Student: The target is an archaeal HEPN domain-containing protein, with this sequence: MEKFLELKEEAIKKLKTADHILTQTYPLVRDSKLLLAVMDNIFLSLTNAMSSLLYYERLSKSIPPFHDNFDSKFNMFASKLVGKHKIKKEHVELLQEVKDIILEHRKSPVEFTRKDCFVICSDDYDMKSISIDKISRYLSEAKSFVEGTLKLIKDTPSANNSV

The binder starts as: SLKEMRIRLMEKLIQIQEEFVDAGEDLDYADEVELNLTREELKDFVKLIKKFIKFFKENPIDKEEAKKLIKFFKKLLKKVERMIQ

Predicted starting complex, target first:
Amino acid sequence: MEKFLELKEEAIKKLKTADHILTQTYPLVRDSKLLLAVMDNIFLSLTNAMSSLLYYERLSKSIPPFHDNFDSKFNMFASKLVGKHKIKKEHVELLQEVKDIILEHRKSPVEFTRKDCFVICSDDYDMKSISIDKISRYLSEAKSFVEGTLKLIKDTPSANNSV
Amino acid sequence: SLKEMRIRLMEKLIQIQEEFVDAGEDLDYADEVELNLTREELKDFVKLIKKFIKFFKENPIDKEEAKKLIKFFKKLLKKVERMIQ
Repeated sequence: MEKFLELKEEAIKKLKTADHILTQTYPLVRDSKLLLAVMDNIFLSLTNAMSSLLYYERLSKSIPPFHDNFDSKFNMFASKLVGKHKIKKEHVELLQEVKDIILEHRKSPVEFTRKDCFVICSDDYDMKSISIDKISRYLSEAKSFVEGTLKLIKDTPSANNSV
Repeated sequence: SLKEMRIRLMEKLIQIQEEFVDAGEDLDYADEVELNLTREELKDFVKLIKKFIKFFKENPIDKEEAKKLIKFFKKLLKKVERMIQ
């Protein structure tokens, strides 16, 4: 299977997992680790969708080569694909915001939950709160980005357009 | 290391916060808190408690609970400051 198709399938899978955890599992269990799992799956869904489009564009060599890390991919995506495909500024900001949250969590493994809000505590004692309403907004925006981005990708090489 | 100490102090304060809430938000719980911390750890714990007070003032999440938490943290802060003197 082509790499861009694997990434497309993973993006859809991670998005469905995030949605299931947030809407089905979390209301029953109320464990803060589930909110972090939602955010992690949102991040993976967004990055897999972005990566899928990047590798798809590489097949025709419409963009230069890039390294297989987030920063290289994001820089290529922002510089070459956002303008070309008229990708919304809000979606570019979404990628950055979710990445920043996930990186902050990885640097600072201390967190707690108050009601339906989780709080990340950094090692310089800075604290950042993220409400479940904000996570729900991230998920909704992620659905829009993933759906729109993956529509740009043909699942099979075009053999003919005899319609 | 400083990072490891701060993680332990944050986990400690979060545990104290949870116990206060679970005990029915009784301010007298501050008197029952046992802190087996060095003088340097206590000085850093003061910084942390002040950050929690600031956080809940700016981000109450639940206004009534935040008022009780702030009162509790202020009482705990006075206790820790006395332990340093």

None of these binders has been made or tested, so all structures and binding effects are predictions.

Student: The first mutant pairs Q17T and F56N. The binder's Q17, in helix 1, grazes the target's F112 and R114, while F56, in helix 3, rests against both. Does it bind more tightly than the starting design, our reference?

Tutor: No, predicted binding is essentially unchanged, so the reference stays. T17 only brushes R114 and N56 has no lasting contact. New salt bridges elsewhere, such as binder R6 to target D124, may compensate.

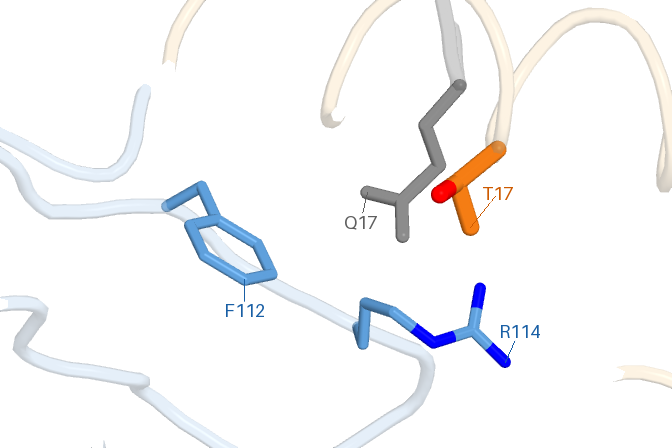
Q17T beside target F112 and R114, with the old side chain gray, the new one orange and target residues blue. These views use one predicted model apiece and draw its polar contacts as dashes; the text follows the consensus of the predictions, so the two can differ.

Student: K3, early in helix 1, lies against the target's D123. Would K3R hurt binding?

Tutor: No, likely no real effect, and we keep lysine. R3 adds a salt bridge to D123 and a hydrogen bond to the backbone of target K107, but such polar contacts may gain little over contact with water.

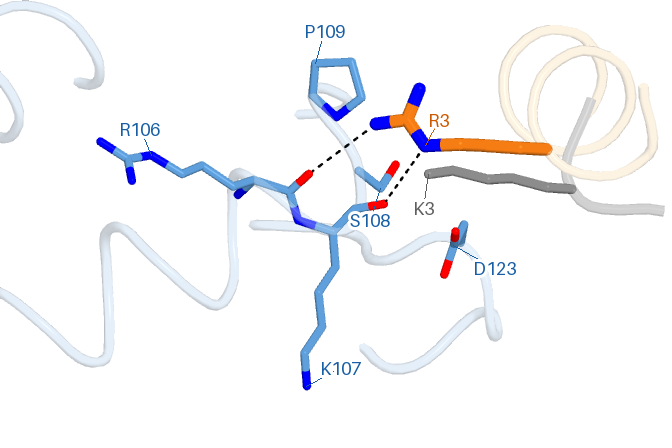
K3R with target K107 and D123.

Student: E18 in helix 1 forms a salt bridge with target R114, and L48 in helix 3 presses on target Y125. Do E18D and L48E together cost us anything?

Tutor: Yes, much of the predicted binding is lost, and the mutant cannot be placed reliably. A charge beside the tyrosine ring or a shortened reach to R114 could be responsible.

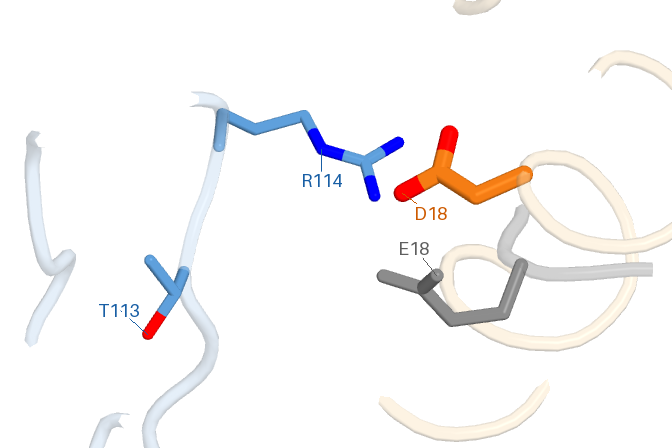
E18D near target T113 and R114, with the mutant overlaid on the reference pose.

Student: R6 in helix 1 hydrogen-bonds to the backbone of target D123 and, like L48, touches Y125. What happens with R6S and L48Q?

Tutor: Predicted binding gets far weaker, with no dependable docking arrangement. Both replacements probably remove nonpolar surface from around Y125, though their effects cannot be separated.

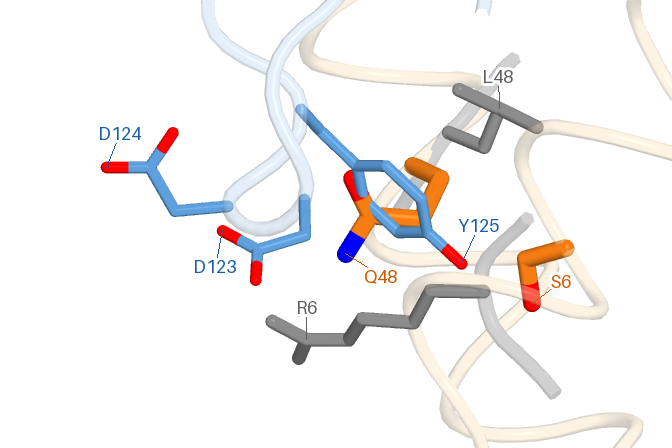
R6S and L48Q near target D123, D124 and Y125, overlaid on the reference pose.

Student: L9 in helix 1 only skims target Y125. Is L9S worse than the reference?

Tutor: No, they're predicted to be comparable, and the reference stands. Serine skims Y125 too, suggesting that this position contributes little.

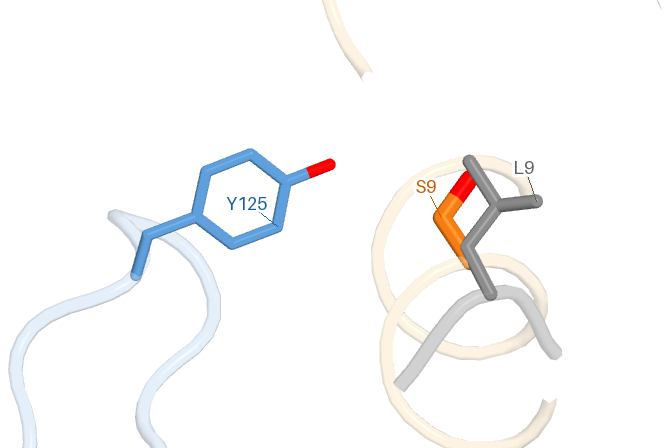
L9S beside target Y125.

Student: I14 in helix 1 sits against target F112. Does I14A bind more tightly?

Tutor: Yes, it is predicted to, and it becomes the reference. Alanine still touches F112, and the binder's L13 now reaches that ring while its F56 loses it. The smaller side chain may let helix 1 settle more comfortably against the target.

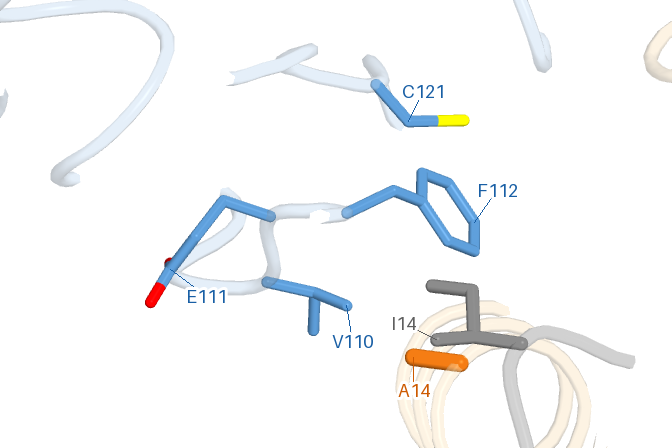
I14A with target V110, F112 and C121.

Student: N36, in a binder loop, makes no consistent contact with the target. Would N36P hurt?

Tutor: Yes, it's predicted to hurt badly, leaving no trustworthy pose. Contacts don't explain this. Proline restricts the backbone and might distort the loop that helps arrange the helices.

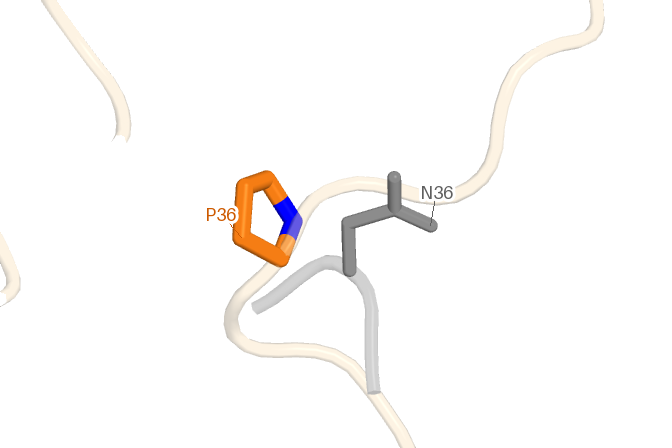
N36P overlaid on the reference pose, with no target residue close enough to draw.

Student: Q17 now lightly touches target F112, T113 and R114. Does Q17V cost us anything?

Tutor: Yes, some predicted binding is lost. Valine leans on F112, but the binder's L13 loses that ring. Valine may compete for the space, and it cannot offer glutamine's hydrogen bonds.

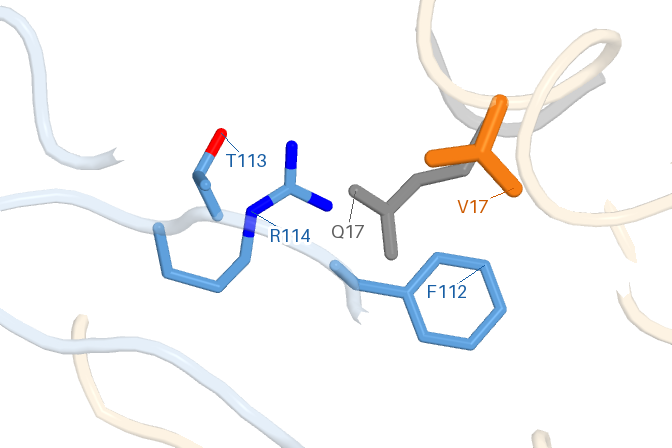
Q17V with target F112, T113 and R114.

Student: R6 still touches target D123 and Y125, and E11 in helix 1 lies on target V110. What happens if we combine R6S with E11M?

Tutor: Binding is expected to weaken. S6 keeps the backbone hydrogen bond and Y125 contact, and M11 still meets V110, so the contacts reveal neither a cause nor which replacement is responsible.

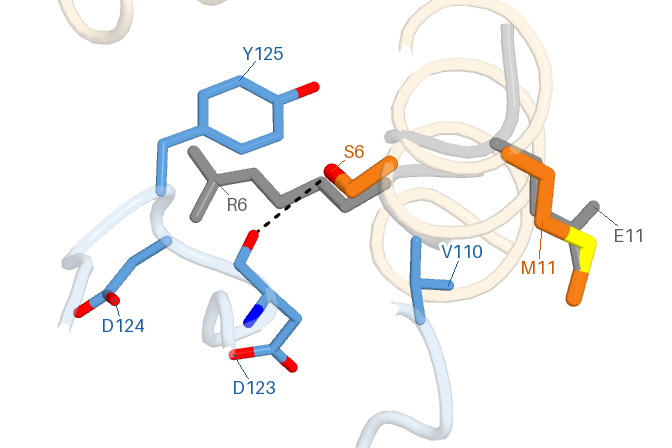
R6S and E11M with target V110, D123 and Y125.

Student: M10 in helix 1 nestles among target V110, C121, S122 and Y125, and L48 also meets Y125. Is the mutant with M10F and L48F worse?

Tutor: Yes, far worse in the prediction, with no convincing pose. Both replacements stay hydrophobic, so one or both rigid rings may simply be too bulky here.

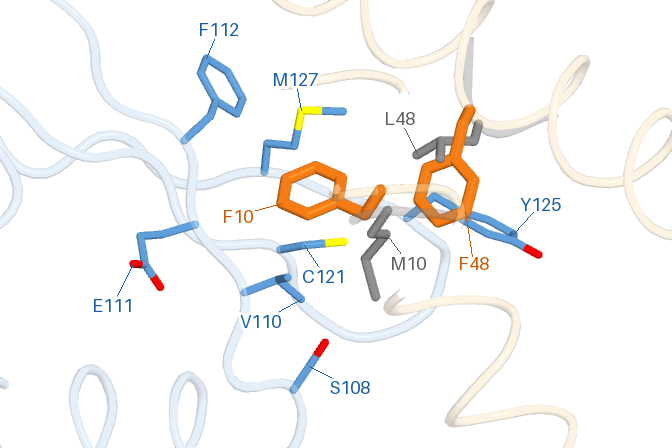
M10F and L48F near target V110, C121, Y125 and M127, overlaid on the reference pose.

Student: E11 touches target V110, while K51 in helix 3 lies along target Y125 and forms a salt bridge with D126. Do E11D and K51E together tighten binding?

Tutor: No, predicted binding is much weaker. D11 hardly reaches V110, and E51 keeps Y125 but loses the salt bridge. Repulsion from D126 is plausible, though the shorter residue at 11 may share the blame.

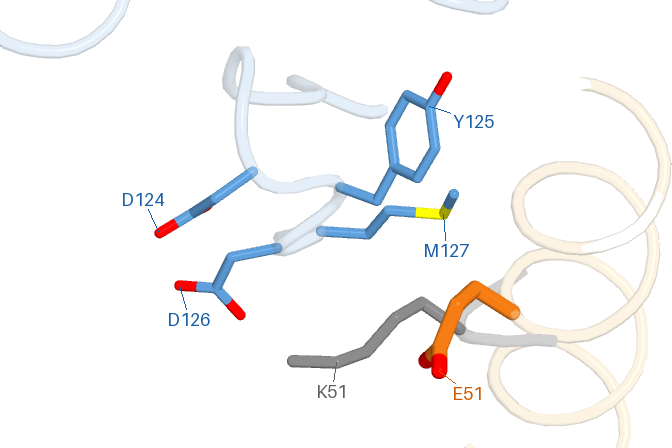
K51E with target D124, Y125 and D126.

Student: D44 in helix 3 touches target Y125 and hydrogen-bonds to it. Would D44L hurt?

Tutor: Yes, it's predicted to hurt a great deal. Leucine only grazes Y125, and the binder's K47 loses its contact there too. The hydrogen bond, which leucine's side chain cannot make, probably holds the tyrosine in place.

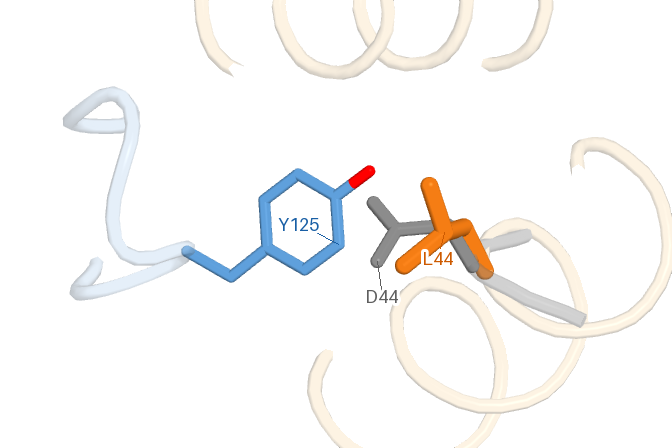
D44L beside target Y125.

Student: M10 contacts target V110, C121, S122 and Y125, and Q17 sits at the edge of F112, T113 and R114. Do M10L and Q17M cost us anything?

Tutor: Yes, predicted binding drops. L10 loses S122, while M17 settles on F112 and R114. Binder L13 again loses F112, and R6 loses its hydrogen bond to D123. Either replacement might be shifting helix 1.

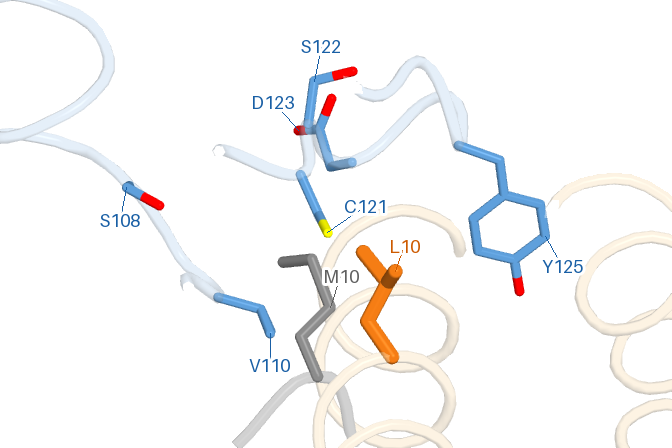
M10L with target V110, C121, S122 and Y125.

Student: A14 touches target F112, and K67 in helix 4 has no regular target contact. What happens with A14I and K67E?

Tutor: Predicted binding gets weaker. I14 touches F112 and E67 stays clear of the target, but binder L13 loses F112 and E11 loses V110. That fits the earlier preference for alanine, although the charge reversal could contribute.

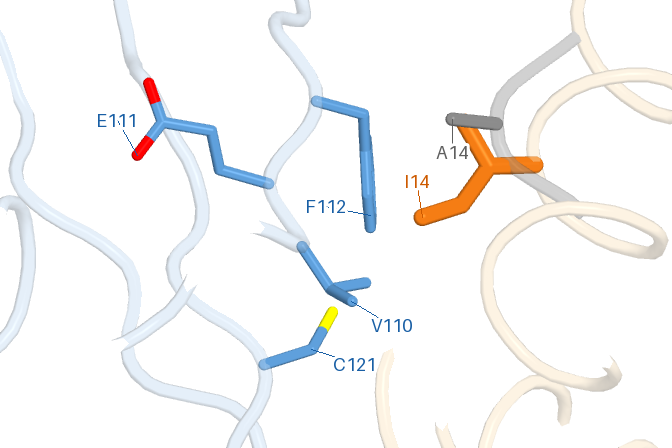
A14I with target V110, F112 and C121.

Student: In this reference, E11 rests on target V110 and F56 on target R114. Is the mutant with E11R and F56N worse?

Tutor: No, it's predicted to be better, and both replacements enter the reference. R11 keeps the V110 contact, and N56 hydrogen-bonds to R114. A polar partner may suit that arginine, but F56N brought no gain alongside Q17T, so neither replacement earns sole credit.

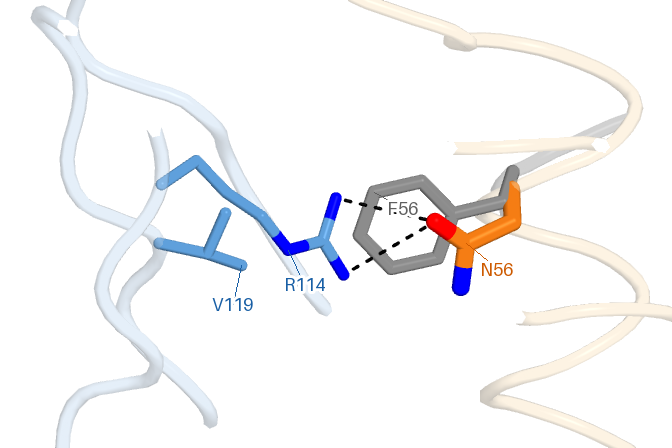
F56N with target R114 and V119.

Student: L48 still presses on target Y125. Does L48V alone bind more tightly?

Tutor: No, predicted binding is far weaker, although valine still touches Y125. Being shorter and branched near the backbone, it may fill the space poorly or destabilize helix 3. Together with the paired mutants, this suggests that leucine's shape matters as well as its hydrophobicity.

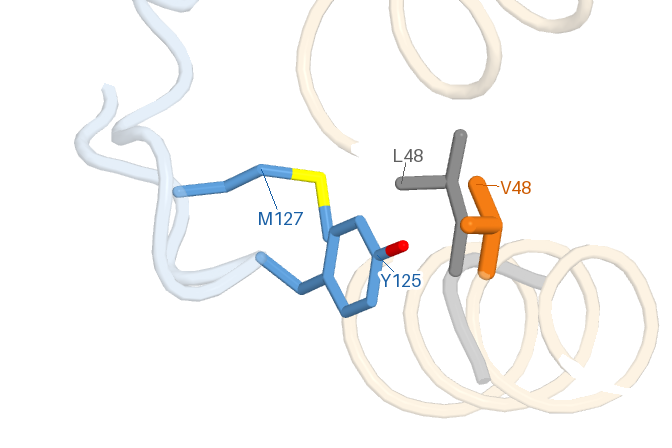
L48V with target Y125 and M127.

Student: R11 lies against target V110. Would R11K hurt?

Tutor: No, likely no real effect, so arginine stays. Lysine keeps the contact, probably because it also offers a long nonpolar stem with a positive tip.

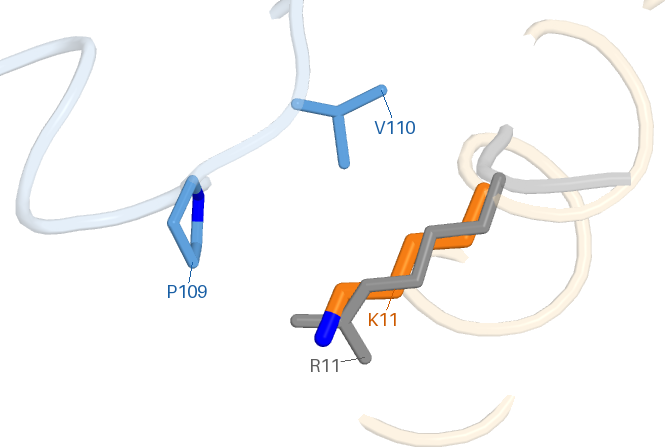
R11K with target P109 and V110.

Student: Which design is best overall?

Tutor: The one carrying E11R, I14A and F56N, which has a confidently modelled interface and is predicted to bind far better than the start: SLKEMRIRLMRKLAQIQEEFVDAGEDLDYADEVELNLTREELKDFVKLIKKFIKFNKENPIDKEEAKKLIKFFKKLLKKVERMIQ

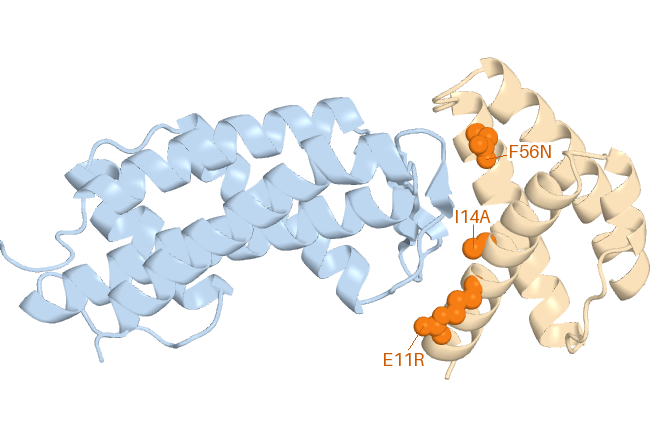
The final complex, with the target pale blue, the binder pale orange and side chains that differ from the start as orange spheres.

Student: What does this target want from a binder?

Tutor: The predictions favor a close fit around the target's Y125, with the binder's L48 against it, D44 hydrogen-bonding to it, and R6, M10 and K47 alongside. K51 adds a positive partner for target D126, while F52 and F55 provide aromatic cover for target M127.

Near target F112, they favor a small residue at binder position 14, apparently leaving room for L13. Polar Q17 and N56 hydrogen-bond to target R114, and arginine or lysine suits position 11, over target V110. Positions 3 and 9 appear more forgiving.

The predictions argue against shortening L48, making 44 or 17 hydrophobic, and putting proline at 36. Less certainly, since the evidence comes from paired replacements, they also disfavor changing M10, shrinking R6, placing an acid at 51, and using polar or aromatic side chains at 48.